Student: The target is a GNAT-family acetyltransferase from Vibrio, with this sequence: MELVIPSMEQKSQFLDFYYDLADNDPDNADYYSLANESFSRYIKSLEDEEQGQNLRPQHVPCSHRWLCDSNSRIVGVIRIRHNISTPILEKFCGHIGYDIAPAYRNLGYATLMLGLGLKMASQLSIDSVLISADEDNFPSRKVIERNGGKLDTIVYSTEFESNIARYWIRT

The starting antibody Fv is: VH: EVQLVQSGGDLVQPGGSLRLSCAVSGFSFEFFPMTWVRQAPGRGLEWVSLISAGGNTYYADSVKGRFTISRDNSKNTLYLQMNSLRVEDTAVYYCARIGISKFFDNPMAYWGQGTLVTVSS VL: DIQMTQSPSALSASVGDRVTITCQASQDIRFSVNWYQQKPGKAPKLLIYDIFKLHTGVPSRFSGGGSGTDFTFTISSLQPEDIATYYCHQDMKYPLTFGQGTKVELK

Computed backbone of the complex, before any changes:
């Protein structure tokens, strides 16, 4: 299992990930829907975000990586924002977001992927990582806690219509 | 319900000043970038200025140095200070919220009803 | 600056007709194309964002498409309430720029 940089060579494997997510967890699939429209432009937009170029008003520089197994299947994706300088990131979303394909959930891959992502955050000089989950999303909270997350606070968000558990992780 | 209520439009002479206001309700103002767009009579839409949720500001070349966008999150109000007004600044000015949701989309999703600014001698 | 060139500037069509408006960007703008409807005396209204995504409450007869620099907006079956001016817009680079608009009228 390793984190790889998104590339054109992995189009079919990424679309398999997207279709699994769209069919079985559609609320989280919209993040990736543009890959289905034009994969080459989607890759360029991820490269733009990592380079801090062509950032739309609500975006910060962000590194995107895909968790691949030895058969080149993409089992998950992770985003590492280089900063949390916008109010919504600072208060709720934090540095790291991730998704595991529904077919690969409950196999320990999220815990592994977050661990690899924290190593990347350290390489980006992010010494303390903010990461969050809905209060009632116990699987995600366990993933964070297994990676050394310390609960900061639980805050209600009208924006997400939920209670958000905020965690800090030292890298 | 998202609402953007505009005020401050007037008739002013060239070289004059005016401040437009856009009072918002129905959403957490502090999390959204805000923008101004204008439309001269009989003409198309022209972007004027944007202020990010973090306070960074951007301007069209035609207004740089003359217009200042600002926000007061405690009053849920967006402002446009217009100085050194010219006849070509005559337009209906619209405020708009950037984003349908608080993440990752960036269209001008919600608009005020517009306010007329007339610059004439 | 990124120029957005709309075509045509005006058109007339009958109820039930398929209407297509095109918009060309002066450079690759990825997915950063939005479409707005404006009726006389009213503020613009968002219809489509990120090329093809319909804003909440927008009828399914509206659609968007395109690639790279060439984008389309389509009304599959024109209705009387669709009489308006339509604008494309790019939000990738400052200054954010609109096309010049397309006025749609009934025959």
């Amino acid at each position: 299992m390793e984190l790889v940089i998104p590339s054109m060579e992995q189009k079919s494997q990424f679309l398999d990930f997207y279709y699994d997510l769209a069919d079985n967890d559609p609320d989280n699939a919209d993040y990736y829907s543009l890959a289905n429209e034009s994969f080459s432009r989607y890759i360029k937009s991820l490269e733009d975000e990592e380079q801090g170029q062509n950032l739309r008003p609500q975006h910060v520089p962000c590194s995107h990586r895909w968790l691949c197994d030895s058969n080149s299947r993409i089992v998950g994706v992770i985003r590492i924002r280089h900063n949390i300088s916008t109010p919504i990131l600072e208060k709720f979303c934090g540095h790291i977001g991730y998704d595991i394909a529904p077919a690969y959930r409950n196999l320990g891959y999220a815990t592994l992927m977050l661990g690899l992502g924290l190593k990347m955050a350290s390489q980006l000089s992010i010494d303390s990582v903010l990461i969050s989950a809905d209060e009632d999303n116990f699987p995600s909270r366990k993933v964070i806690e297994r990676n050394g997350g310390k609960l900061d606070t639980i805050v209600y968000s009208t924006e997400f219509e939920s209670n958000i558990a905020r965690y800090w992780i030292r890298t | 319900e998202v609402q953007l209520v505009q005020s401050g439009g007037d008739l002013v002479q060239p070289g004059g000043s005016l401040r437009l206001s856009c009072a918002v309700s129905g959403f957490s103002f502090e999390f959204f970038p805000m923008t101004w767009v204008r439309q001269a009579p009989g003409r198309g839409l022209e972007w004027v200025s944007l202020i990010s949720a973090g306070g960074n500001t951007y301007y069209a070349d035609s207004v740089k140095g003359r217009f200042t966008i600002s926000r007061d999150n405690s009053k849920n109000t967006l402002y446009l200070q217009m100085n050194s007004l010219r006849v070509e600044d005559t337009a209906v000015y619209y405020c708009a919220r950037i984003g349908i949701s608080k993440f990752f989309d960036n269209p001008m999703a919600y608009w005020g009803q517009g306010t007329l600014v007339t610059v004439s001698s | 600056d990124i120029q957005m060139t709309q075509s045509p500037s005006a058109l007339s069509a009958s109820v039930g007709d398929r209407v297509t408006i095109t918009c060309q960007a002066s450079q690759d703008i990825r997915f950063s194309v939005n479409w707005y409807q404006q009726k006389p005396g009213k503020a613009p209204k968002l219809l489509i964002y990120d090329i093809f995504k319909l804003h909440t409450g927008v009828p399914s007869r509206f659609s968007g498409g395109g690639s790279g620099t060439d984008f389309t907006f389509t009304i599959s079956s024109l209705q009387p309430e669709d009489i308006a001016t339509y604008y494309c817009h790019q939000d990738m680079k400052y200054p954010l720029t609109f096309g010049q608009g397309t006025k749609v009228e009934l025959k």

How does it sit?

Tutor: Every structure and outcome here is a computed prediction, not a laboratory measurement. Numbering is sequential along each chain. Heavy-chain F31 lies against a largely hydrophobic target patch around P87, I88 and F92, while heavy-chain S28 hydrogen-bonds to target T158 and E159. Light-chain D50 and D91 form salt bridges with target R56, and light-chain F31 and F52 cover target L34.

Student: Is heavy-chain P33H with light-chain D28S/K93E bad news for binding?

Tutor: Yes, the prediction is very bad news. Heavy-chain P33, in CDR-H1, rests against target P57 and Q58, whereas the light-chain positions are peripheral. Histidine may crowd that target loop, but the mutant has no reliable pose, so the cause stays uncertain.

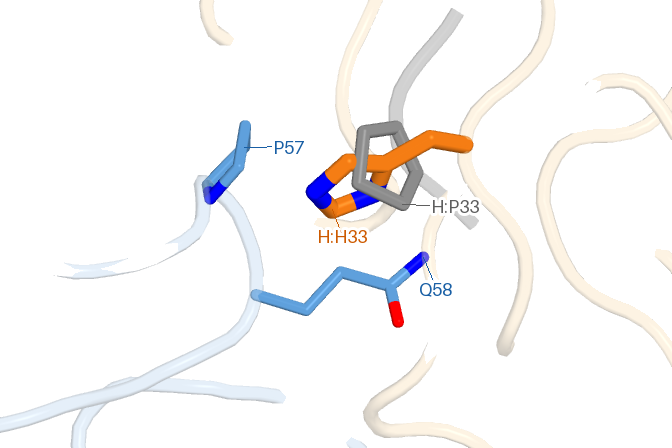
Heavy-chain P33H beside target P57 and Q58, with the old side chain gray, the new one orange and target residues blue. These views use one predicted model apiece and draw its polar contacts as dashes; the text counts only contacts that most of the models share.

Student: How does heavy-chain G54N with light-chain S32A/M92Q change binding?

Tutor: It boosts predicted binding, and this mutant becomes the parent sequence. Heavy-chain N54, in CDR-H2, gains a hydrogen bond to the target's S85 backbone. Light-chain Q92, in CDR-L3, bonds to the target's N54 backbone, where methionine simply rested against that residue. Light-chain A32 sits closer against target R56. Amides suit exposed loop backbone, though no edit earns the credit alone.

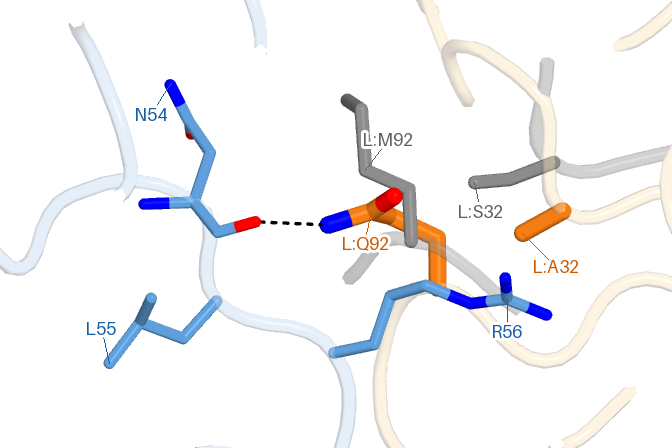
Light-chain M92Q and S32A near target N54, L55 and R56.

Student: Is light-chain F31Y/D91W/Y94H a gain or a loss?

Tutor: Seemingly a large predicted loss. In the parent sequence, light-chain F31 touches target L34, R41 and S45, light-chain D91 pairs with target R56, and light-chain Y94 meets target P57 and Q58. Trading a salt bridge for bulky tryptophan is a plausible cause, but no dependable pose emerges to check that.

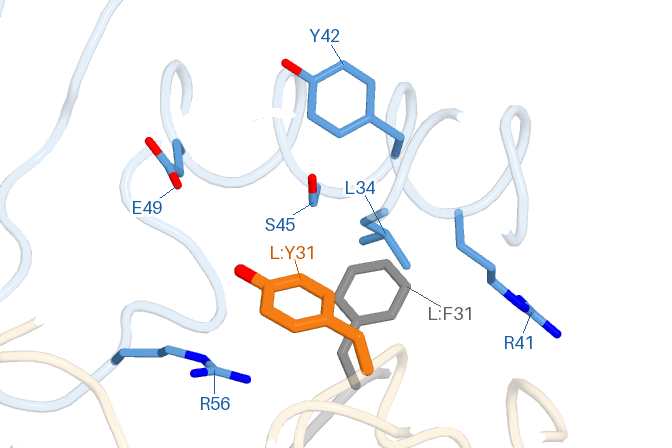
Light-chain F31Y among target residues including L34, R41 and S45.

Student: Does light-chain A32E spell bad news?

Tutor: Yes, binding is predicted to weaken. Glutamate keeps alanine's contact with target R56 and adds a salt bridge, but heavy-chain N106 loses its bond to target H59, and light-chain S67 leaves target R41. Since aspartates already attend that arginine, another acid may crowd the site.

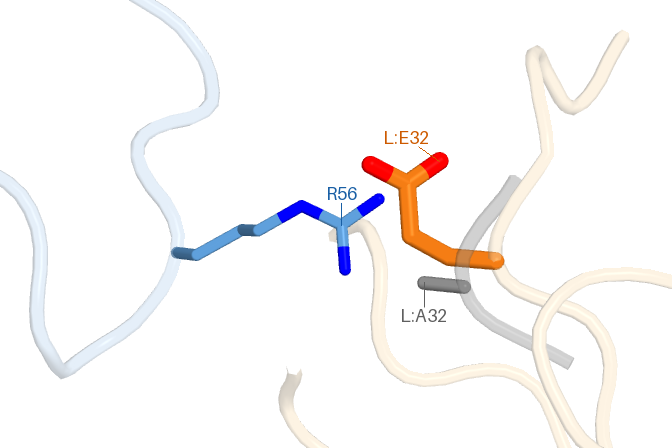
Light-chain A32E beside target R56.

Student: What does heavy-chain F31L do to binding?

Tutor: It boosts computed binding and joins the parent sequence. Leucine keeps phenylalanine's contacts with target P87, I88 and F92 but gives up those with K91 and E159. Meanwhile, heavy-chain E30 gains a salt bridge to target K91. The smaller side chain probably covers the hydrophobic patch while leaving the lysine room to pair.

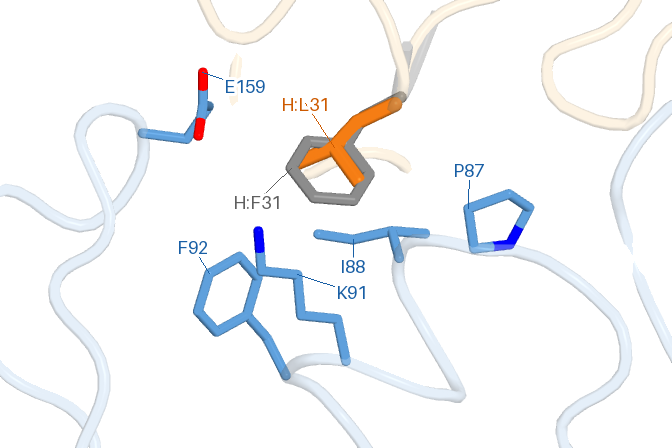
Heavy-chain F31L near target P87, I88, K91, F92 and E159.

Student: Gain or loss for heavy-chain P33E/N106F with light-chain D91K?

Tutor: A large loss, as modelled. Heavy-chain E33 adds a hydrogen bond to target Q58, but phenylalanine at heavy-chain 106 forfeits asparagine's bonds to target H59 and the P57 backbone. Light-chain D91K replaces the salt bridge to target R56 with a like charge. Either sacrifice could explain the drop.

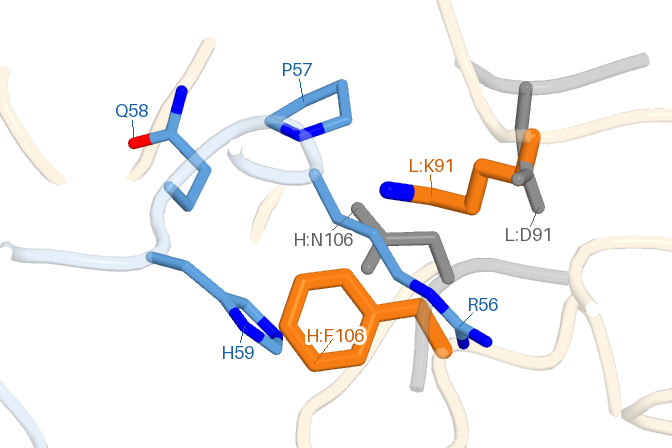
Heavy-chain N106F and light-chain D91K near target R56, P57, Q58 and H59.

Student: Is heavy-chain S28T/L50K bad news?

Tutor: Yes, predicted binding falls sharply. Threonine preserves serine's bonds to target E159 and adds one to T158. Lysine, like the leucine before it, only grazes the target near Q58. These contacts don't explain the fall, though a partly buried charge might.

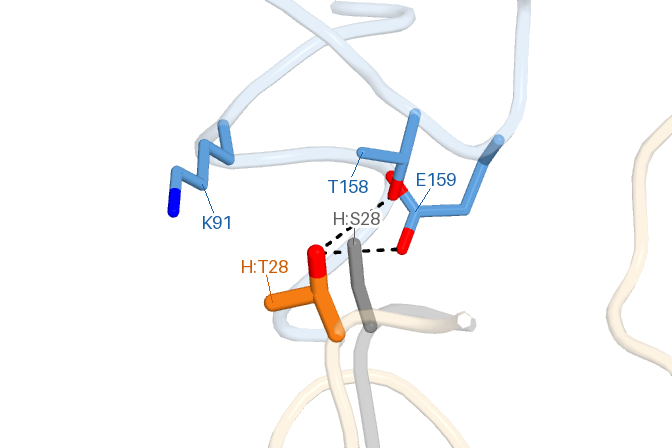
Heavy-chain S28T near target K91, T158 and E159.

Student: How does heavy-chain A53P affect binding?

Tutor: It leaves expected binding about as is, so the parent sequence stays. Alanine and proline both lean on target P87 from CDR-H2, suggesting that either small nonpolar residue serves.

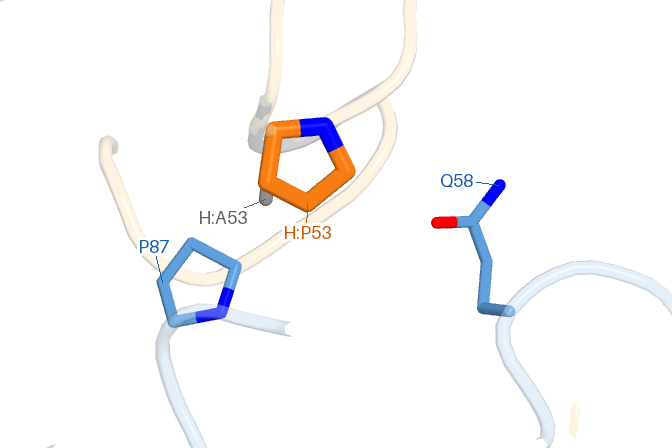
Heavy-chain A53P with target Q58 and P87.

Student: Would you call heavy-chain F32Y a gain or a loss?

Tutor: Seemingly neither; the prediction is a wash, and the edit is not kept. Both rings lie against target E159, and the added hydroxyl finds no hydrogen-bond partner on the target.

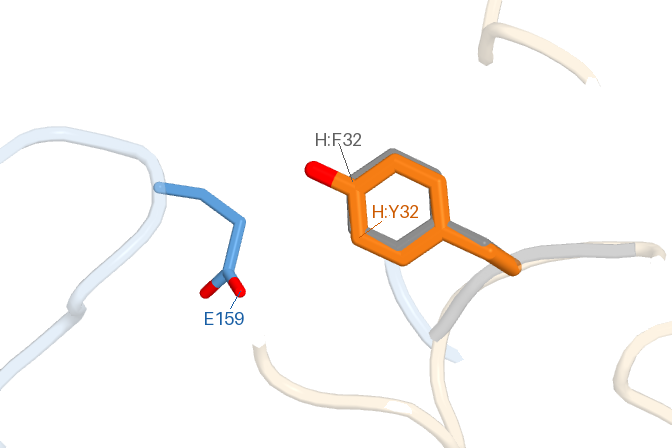
Heavy-chain F32Y beside target E159.

Student: Is heavy-chain S101G with light-chain I51L bad news?

Tutor: No, it's good news in the prediction, and both edits enter the parent sequence. Heavy-chain 101, in CDR-H3, loses its faint contact with target E159, and light-chain 51 still just brushes target R41. Glycine may let the loop adjust, since heavy-chain I100 now reaches target I88. However, light-chain R30 loses its salt bridge to target D48 and approaches the like-charged R56, so the contacts leave the gain partly unexplained.

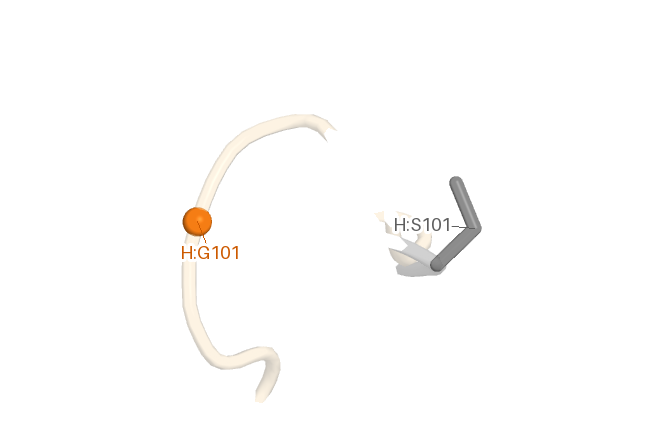
Heavy-chain S101G, with the old binder laid onto the new pose and no target residue close enough to draw.

Student: What happens to binding with heavy-chain G26H and light-chain Q92K?

Tutor: Modelled binding erodes badly. Heavy-chain 26 remains at the fringe, near target T158. Light-chain K92 still touches target N54 but loses glutamine's bond to its backbone and brings positive charge toward target R56. That makes lysine the likelier cause, even though light-chain R30 regains its bridge to target D48.

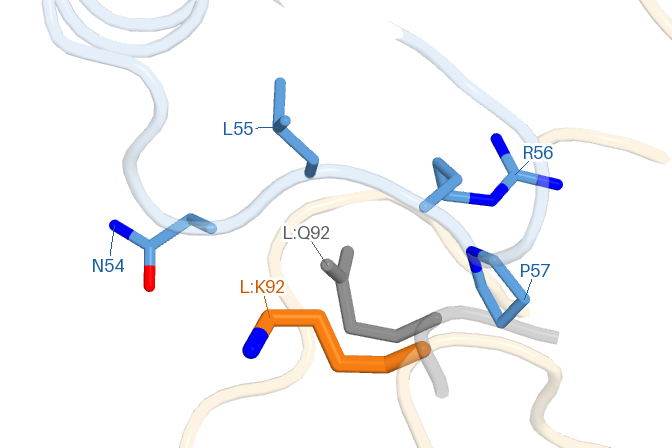
Light-chain Q92K near target N54, L55, R56 and P57.

Student: Is heavy-chain S28R/E30F a gain or a loss?

Tutor: Seemingly a large loss in computed binding. Arginine reaches the target's Y156 backbone but gives up serine's side-chain bond to target E159. Phenylalanine lies against target P87 and K91, at the price of glutamate's salt bridge to that lysine. Heavy-chain I100 also leaves target I88. Added bulk appears a poor substitute for these polar pairings.

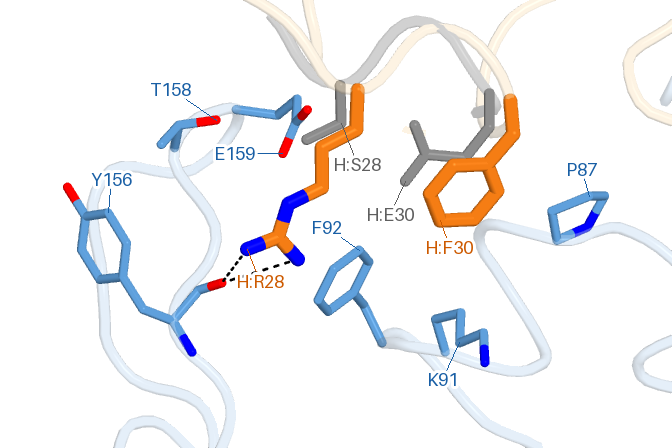
Heavy-chain S28R/E30F near target P87, K91, Y156 and E159.

Student: Is heavy-chain G26F with light-chain Y49L bad news?

Tutor: No, neither good nor bad in the prediction, so the parent sequence stands. Heavy-chain 26 still hardly meets target T158, and light-chain 49, in the framework, loses only a glancing contact with target D30. Room for a ring at heavy-chain 26 adds to the suspicion that light-chain Q92K caused the earlier drop.

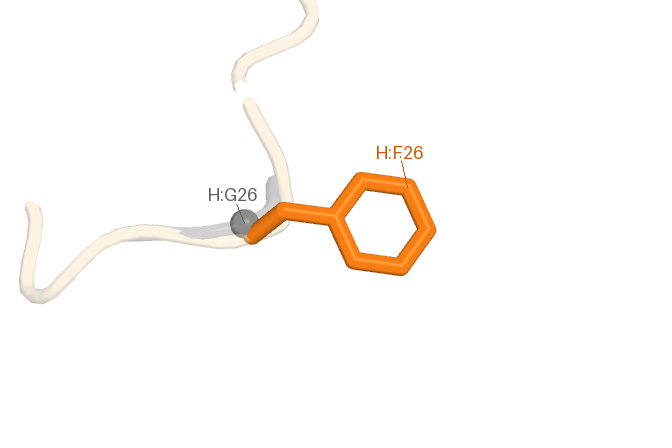
Heavy-chain G26F, with no target residue near enough to draw.

Student: How does heavy-chain F32Y/K102D change binding?

Tutor: Predicted binding stays much as it is, and neither edit is kept. Tyrosine again lies against target E159. In CDR-H3, aspartate exchanges lysine's contact with target Y31 for a salt bridge to target R81, apparently an even trade.

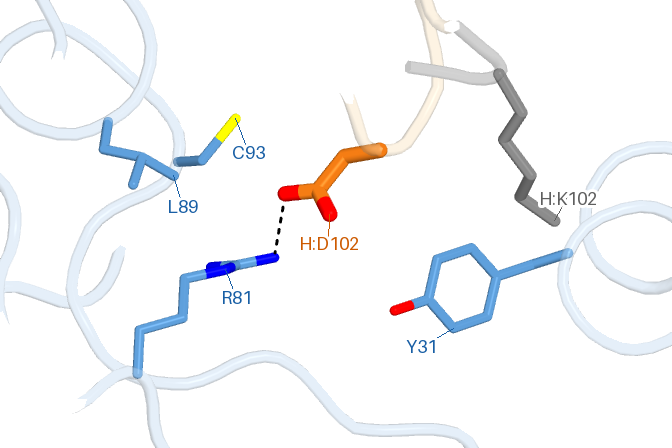
Heavy-chain K102D near target Y31, R81, L89 and C93, with the old binder laid onto the new pose.

Student: Which design comes out best?

Tutor: The one carrying heavy-chain F31L/G54N/S101G and light-chain S32A/I51L/M92Q. It has a confidently modelled interface and is predicted to bind far better than the start: VH: EVQLVQSGGDLVQPGGSLRLSCAVSGFSFELFPMTWVRQAPGRGLEWVSLISANGNTYYADSVKGRFTISRDNSKNTLYLQMNSLRVEDTAVYYCARIGIGKFFDNPMAYWGQGTLVTVSS VL: DIQMTQSPSALSASVGDRVTITCQASQDIRFAVNWYQQKPGKAPKLLIYDLFKLHTGVPSRFSGGGSGTDFTFTISSLQPEDIATYYCHQDQKYPLTFGQGTKVELK

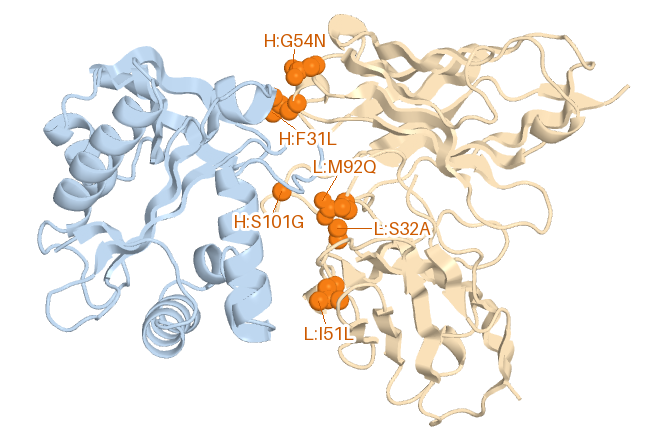
The whole final complex, with the target pale blue, the binder pale orange and side chains that differ from the start as orange spheres.

Student: What does this target want from a binder?

Tutor: The predictions favor nonpolar cover for the target's P87, I88 and F92 patch. Leucine suits heavy-chain 31 better than phenylalanine, the only gain traced to a single edit, and heavy-chain A53, I100 and F104 complete the cover. Light-chain F31 and F52 supply rings against target L34.

Around these contacts, they favor matched polar partners: heavy-chain S28 for target E159, heavy-chain E30 for target K91, light-chain D50 and D91 for target R56, and light-chain K53 for target D30. Amides at heavy-chain 54 and light-chain 92 reach target backbone, and the best design has small residues at light-chain 32 and heavy-chain 101.

They disfavor another acid at light-chain 32, despite its salt bridge. More tentatively, since these edits come in groups, they argue against replacing heavy-chain P33 or N106, adding bulk at heavy-chain 28 and 30, removing the acid at light-chain 91, or placing lysine at light-chain 92 or heavy-chain 50, beside the target's N54 to Q58 loop.